The starting design is a 116-residue nanobody set against an Asp23/Gls24 family envelope stress response protein from Microbispora. All structures and binding effects described here are model predictions, so experiments might show something different.

Target sequence: MSLPAERGTTTISERALTKIVERVVGEEEHVTEPPHVSASLSGMVAAVRCDVTIRYPSPVPRVADEIRERVRRRVRELTGVAVENVDIEVVGLVPEQRSGDERRRRPV

Starting nanobody: QLQLVESGGGLVQAGGSMRLSCAASGSFTDYIYGWHRQAPGKQRELVAAVWSSSGLYDDSVKGRFTISRDNTKNTVYLQMNSLKVEDTAVYYCARVADGSTDDDYWGQGTQVTVSS

Folding the sequences together gives this model.
């Protein structure tokens, strides 16, 4: 009797992968709303696209690089899937939340 | 090195319109740009910001002001319509830092004065 596949990730659906990436991206402090994620999975290799809304002010080049790196690492850790492409598209901006001493305006 | 140069300010009557421009030297396309303003005796506040075609607006200007950018001219615009006396301020253009340093870049400012 043969054992199941070496990695349960060969049975992971694109929907399941999408949910994992959404959670991982949503944990990024500069991302202010749940991201919209689409994924393409072929065997144990994936490509993802993340549409994100980011807080103003944010250093977009650095934040995008950090998101890409976290997605690759966390998806590999959780599923064994290699994410070869992570395309980050910023589709919206929101102001930084006011602290208690702001002048009754949204930050920036 | 990056420079931001604002232009287009001046005197305008309430209800009027004005367009501010911010010309950037150096790298342009991968950054958030913002317009901020500072009225006399007040703290500087965000007016509008833009990434690509996505804009953010302070509630006080929403529907009246439009931020845009032209990547072929390395220029950010603020179109201001239905101006009110309370829009009187020095307007500053900013480019948000890229994360390799902590420094945002600011222009010198352009005065907008709205008379009743």

Residues are numbered sequentially along each chain, without an antibody scheme. The binder surrounds target Tyr56 with Ile32 of CDR1, framework residues His36 and Leu46, Ala49 and Leu56 of CDR2, and Val96 of CDR3, and His36 also hydrogen-bonds to it. Binder Trp51 lies against target Val60, Val90 and Leu93 and hydrogen-bonds to the Val90 backbone, while binder Asp98 meets target Pro61. Each mutant is compared with the template, meaning the best design so far.

## I32M

What does I32M do in CDR1?

It greatly improves predicted binding, and this mutant becomes the template. Isoleucine touches target Tyr56, Val60 and Leu93, whereas methionine lies against Tyr56 and Pro57. Binder Trp51 gains target Pro61, binder Ser54 moves its hydrogen bond from the backbone of target Val91 to that of Val90, and binder Leu56 leaves target Tyr56. The flexible, unbranched chain may let its neighbours settle better.

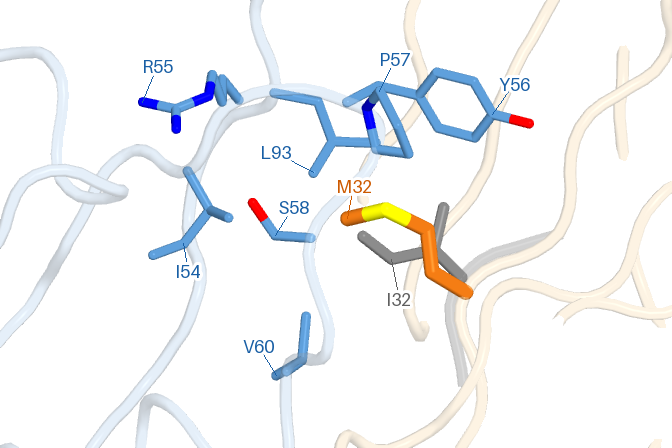
I32M is shown with the old side chain gray, the new one orange and target residues, including Tyr56 and Pro57, blue. Each close-up shows one of several predicted models, with close polar atoms joined by dashes; the text goes by what most predictions agree on, which may be fewer bonds.

## G55I

How does adding a side chain to CDR2 with G55I turn out?

Predicted binding improves, and the substitution is kept. Like glycine, isoleucine only grazes target Leu93, but binder Ser54 now rests against that residue, suggesting an indirect effect on loop shape.

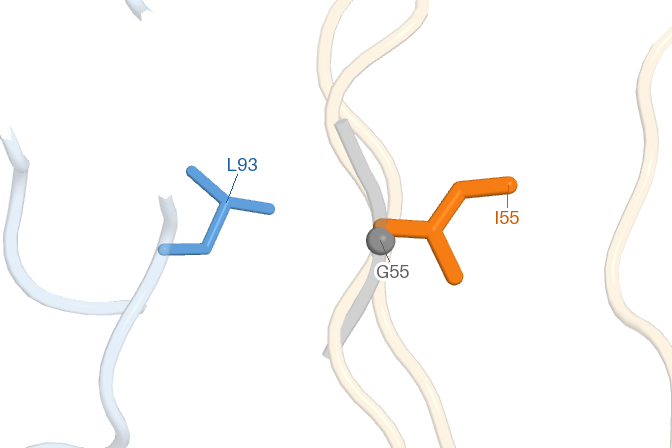
G55I appears beside target Leu93.

## A94W+A97N

What follows from A94W+A97N in CDR3?

Predicted binding is greatly reduced. In the template, Ala94 brushes target Tyr56, and Ala97 brushes target Ser58 and Pro59. The mutant cannot be placed reliably. Crowding is plausible, but neither substitution can be singled out.

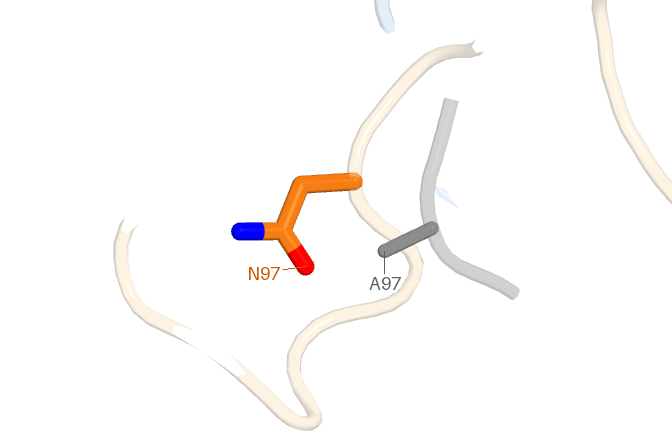
A97N is overlaid on the template's pose, with no target residue near enough to draw.

## W51F+S54F

How do two phenylalanines in CDR2, W51F+S54F, fare?

They sharply reduce predicted binding. Binder Phe51 keeps target Val60 and Val90 but loses Pro61 and Leu93. Binder Phe54 trades serine's hydrogen bond and Leu93 contact for target Val90, Val91 and Gly92. Although binder Met32 picks up Leu93, the new contacts apparently cannot replace the old.

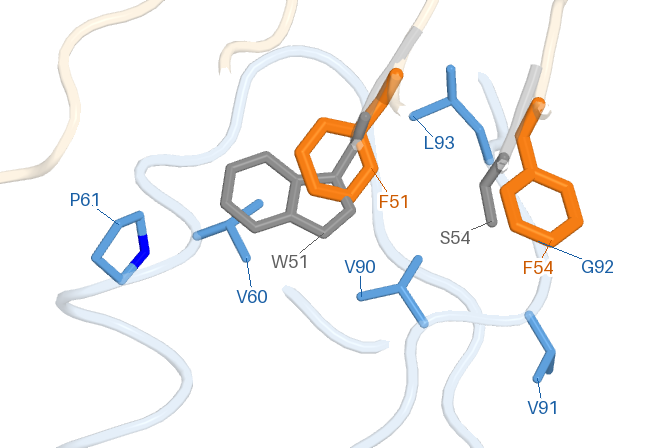
W51F+S54F is shown with target Val60, Pro61 and Val90 through Leu93.

## G34V

What is the effect of G34V in CDR1?

The result is a large reduction in predicted binding, with no dependable pose. Binder Gly34 just reaches target Tyr56, so a branched side chain may take space that the ring needs.

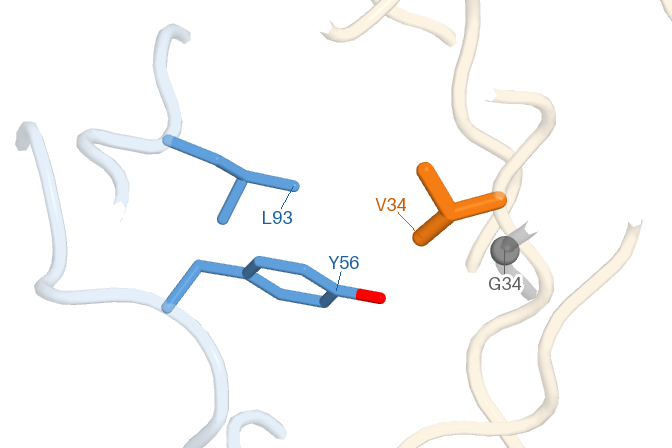
G34V is drawn with target Tyr56 and Leu93.

## Y33N

What happens next door in CDR1 with Y33N?

Predicted binding is strongly reduced, and the binder's placement becomes uncertain. Its Tyr33 hardly touches target Tyr56, so contacts do not explain the loss. The aromatic ring may support the nanobody's own structure.

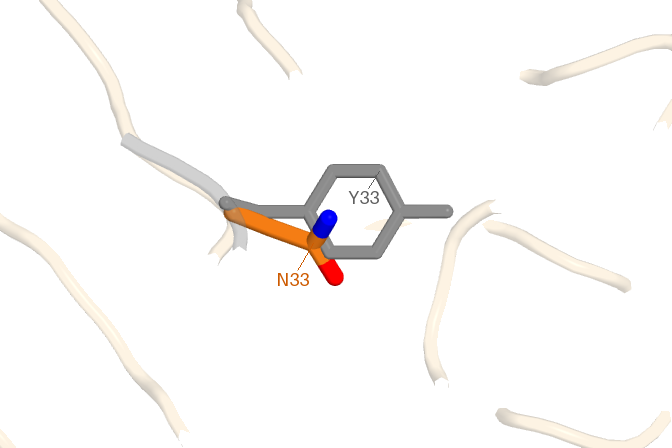
Y33N is laid onto the template's pose, where no target residue is close enough to show.

## W51H

How does a smaller ring in CDR2, W51H, compare?

It reduces predicted binding. Histidine retains target Val60, Val90 and Leu93 but loses Pro61. Binder Tyr31 reaches that proline instead, binder Met32 adds target Ser58, and binder Ser54 hydrogen-bonds to the target's Gly92 backbone. Tryptophan's broader, less polar ring probably covers this hydrophobic patch better.

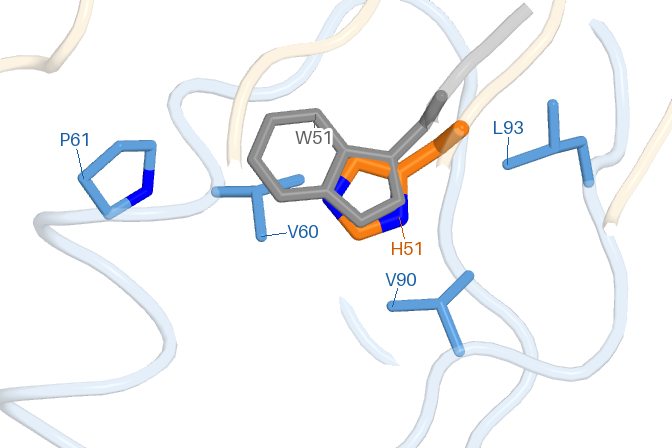
W51H appears among target Val60, Pro61, Val90 and Leu93.

## V96T

What comes of exchanging a methyl for a hydroxyl in CDR3 with V96T?

Predicted binding is greatly reduced. Valine touches target Tyr56, Pro57 and Ser58, while threonine keeps only Pro57. Binder Asp98 also loses target Pro61 and a backbone-to-backbone hydrogen bond with target Arg62. Since the shapes are similar, polarity is the likely cause.

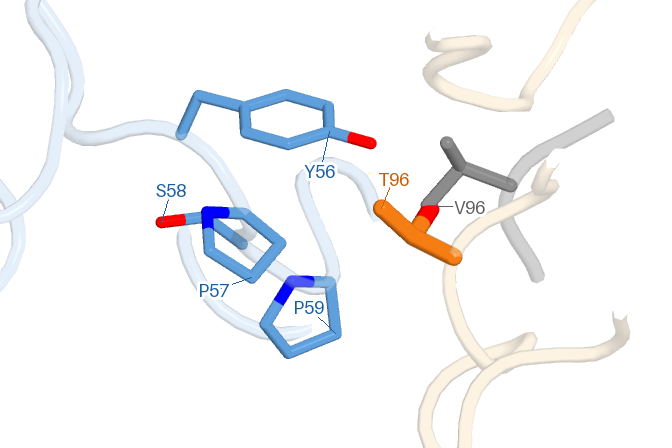
V96T is shown against target Tyr56 through Pro59.

## A49V

How does the template respond to A49V in CDR2?

Its predicted binding is sharply reduced. Alanine's methyl sits directly against target Tyr56, and with valine no reliable complex emerges, perhaps because there is no room for a branch.

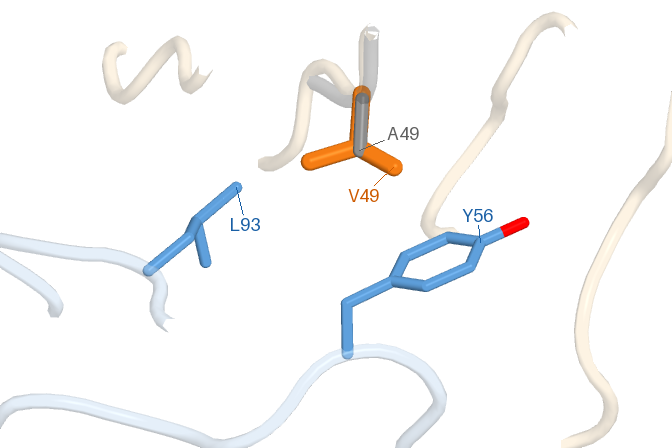
A49V is overlaid on the template's pose near target Tyr56 and Leu93.

## S54L+G99L

What do leucines in CDR2 and CDR3, S54L+G99L, bring?

Together they greatly reduce predicted binding. Binder Leu54 spreads along target Val90 through Leu93 but lacks serine's hydrogen bond. Binder Leu99 leans on target Arg62, replacing glycine's backbone hydrogen bond, and binder Asp98 loses its links to Pro61 and Arg62. Added nonpolar contact seems a poor exchange for these bonds.

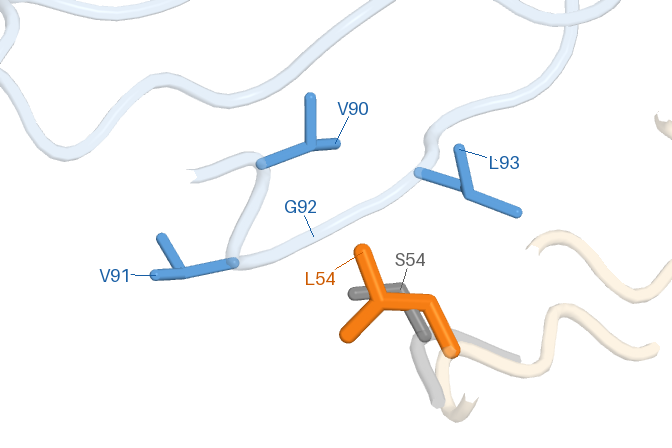
S54L is drawn alongside target Val90 through Leu93.

## A94W+A97H

Where does the CDR3 pair A94W+A97H lead?

It leads to much reduced predicted binding. Where the alanines make only glancing contact, binder Trp94 presses on target Tyr56 and binder His97 on target Pro57 through Pro59. However, the binder shifts: despite gains elsewhere, its Met32 and Leu46 both lose Tyr56, and Met32 also loses Pro57. The added bulk may push it out of position.

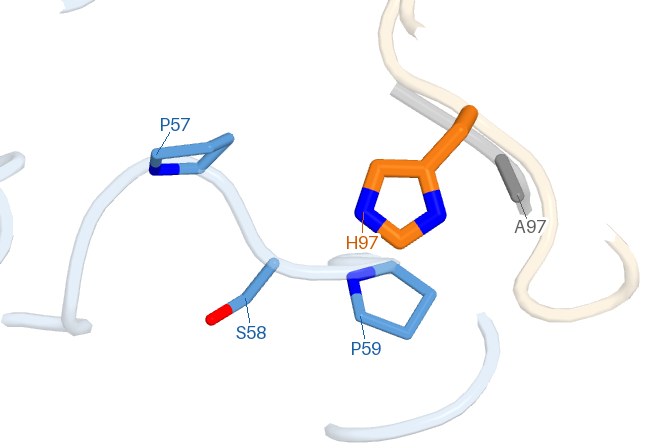
A97H appears with target Pro57, Ser58 and Pro59.

## A94S

What about a small polar residue in CDR3, A94S?

Predicted binding is strongly reduced. Serine has no stable target contact in place of alanine's faint one with Tyr56, the pose moves, and binder Ser54 loses target Leu93. Position 94 may need to be nonpolar as well as small.

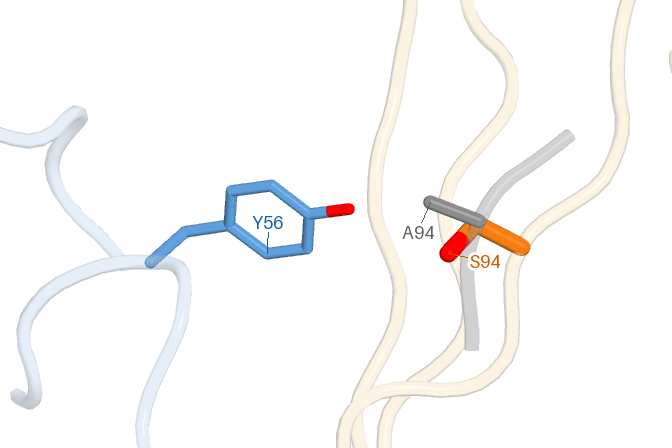
A94S is shown near target Tyr56.

## G34S+D98E

How does G34S+D98E, spanning CDR1 and CDR3, perform?

The pair greatly reduces predicted binding and leaves the pose unresolved. Serine might crowd target Tyr56, or the longer glutamate might disturb aspartate's contacts with target Pro61 and Arg62. Their effects cannot be separated.

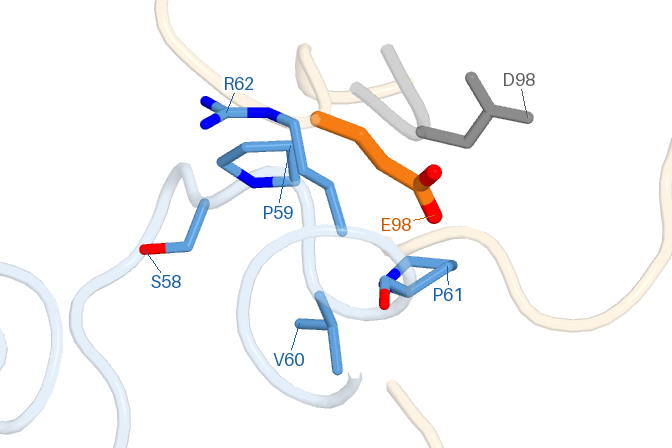
D98E is laid onto the template's pose beside target Ser58 through Arg62.

## D30L+A49R

What results from D30L+A49R in CDR1 and CDR2?

Predicted binding is heavily reduced, with no trustworthy placement. Binder Asp30 only skims target Pro61, whereas binder Ala49 abuts target Tyr56. Given A49V, the long, charged arginine is the likelier cause, though it is not tested alone.

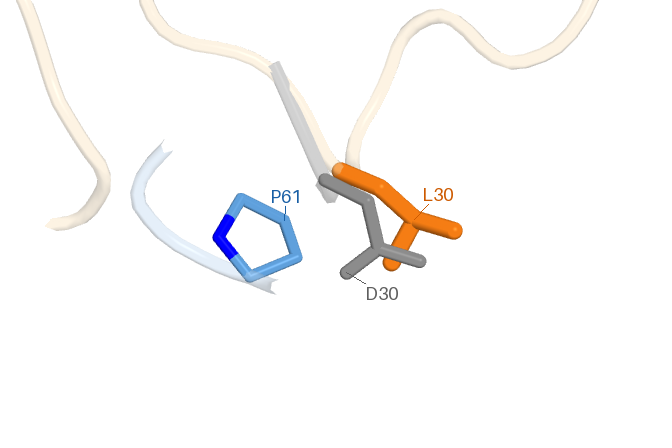
D30L is overlaid on the template's pose next to target Pro61.

## V96M

How does a longer nonpolar chain in CDR3, V96M, fare?

It sharply reduces predicted binding, and no clear pose is found. Valine's fit against target Tyr56, Pro57 and Ser58 seems to depend on compact shape as well as hydrophobicity.

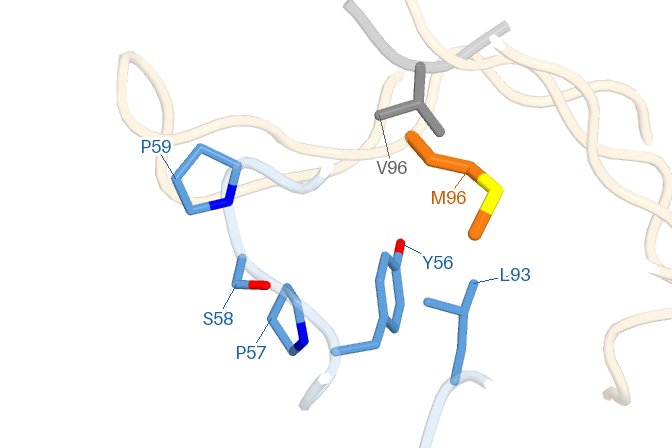
V96M is drawn with target Tyr56 through Pro59 and Leu93.

## G34A+V96L

What does one extra carbon each in CDR1 and CDR3, G34A+V96L, do?

Predicted binding is greatly reduced. Both original residues border target Tyr56, and the mutant has no convincing pose. This suggests tight space around the ring, without showing which substitution matters more.

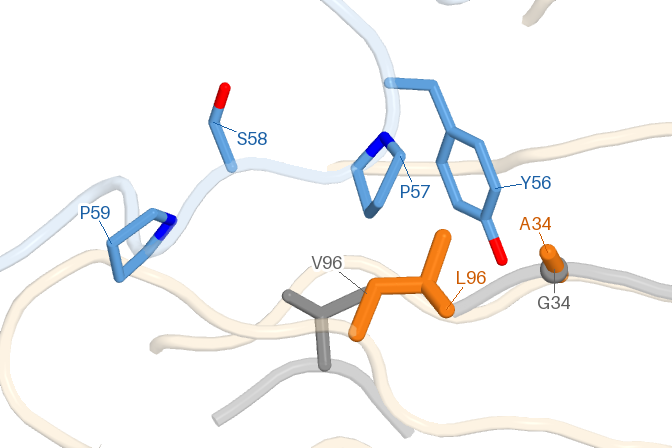
G34A+V96L is laid onto the template's pose by target Tyr56 through Pro59.

## M32Q+G99Y

What is the outcome of M32Q+G99Y in CDR1 and CDR3?

This mutant has much reduced predicted binding. Glutamine keeps target Tyr56 and Pro57, adds Ser58 and Val60, and hydrogen-bonds to the Arg55 and Ser58 backbones. Binder Ser54 also gains target Gly92. Tyrosine rests on target Arg62, but the backbone bonds from binder positions 98 and 99 to that arginine disappear. That loss, or the cost of burying a polar amide, may outweigh the gains.

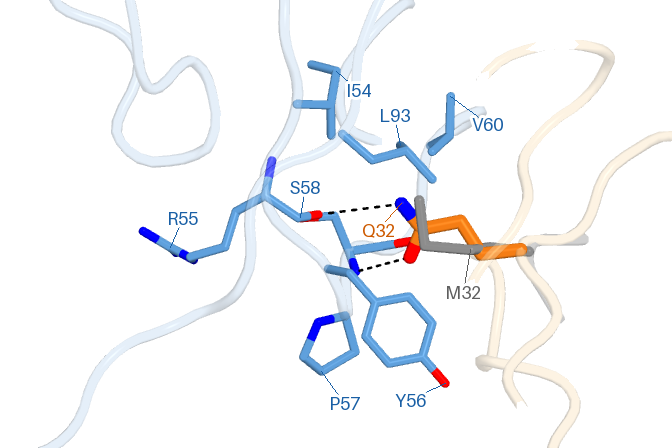
M32Q appears with target Ile54 through Ser58, Val60 and Leu93.

## D30N+L56W

How does D30N+L56W in CDR1 and CDR2 compare?

Predicted binding is improved, and both substitutions join the template. Asparagine, like aspartate, only grazes target Pro61. Tryptophan keeps leucine's contacts with target Leu93 and Pro95 but drops Val94. The contacts do not explain the gain, which could reflect a broad ring against proline, the removed charge, or both.

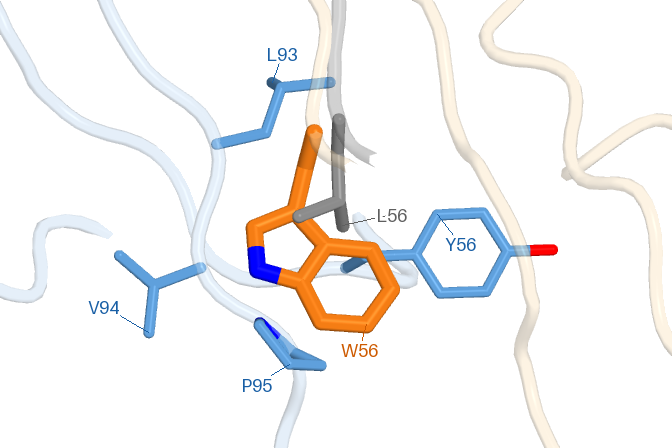
L56W is shown with target Tyr56, Leu93, Val94 and Pro95.

## What the predictions favor

The best design carries D30N+I32M+G55I+L56W, and its predicted binding is greatly improved over the start.

Its sequence: QLQLVESGGGLVQAGGSMRLSCAASGSFTNYMYGWHRQAPGKQRELVAAVWSSSIWYDDSVKGRFTISRDNTKNTVYLQMNSLKVEDTAVYYCARVADGSTDDDYWGQGTQVTVSS

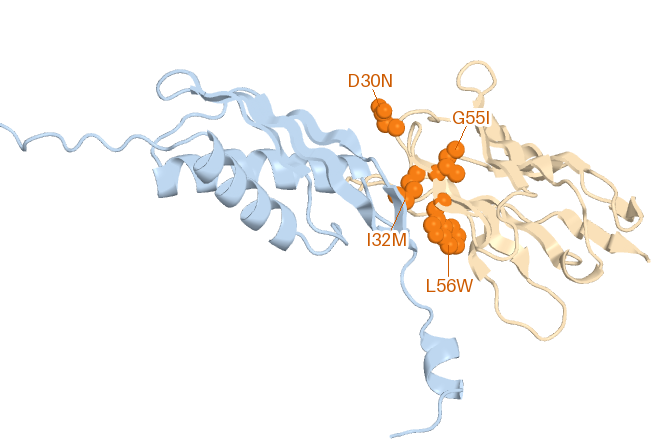
The whole complex is shown with the target pale blue, the binder pale orange and side chains that differ from the start as orange spheres.

The predictions favor a close enclosure of target Tyr56. The binder supplies flexible, nonpolar Met32, small Ala49 and compact, hydrophobic Val96, with Gly34 and Ala94 at the margins and Tyr33 retained nearby. Its hydrogen-bonding His36 and nonpolar Leu46 complete the site, though neither is varied here.

Along the target's hydrophobic surface, the predictions prefer tryptophan at binder position 51, supported by isoleucine at 55. Tryptophan at 56 is favored together with asparagine at 30. The best design also keeps hydrogen bonds from binder Ser54 and Asp98 to the backbones of target Val90 and Arg62, respectively.

The changes to avoid are added bulk or polarity at the small binder positions around target Tyr56, a smaller ring at 51, and combinations that gain contacts at the expense of those hydrogen bonds.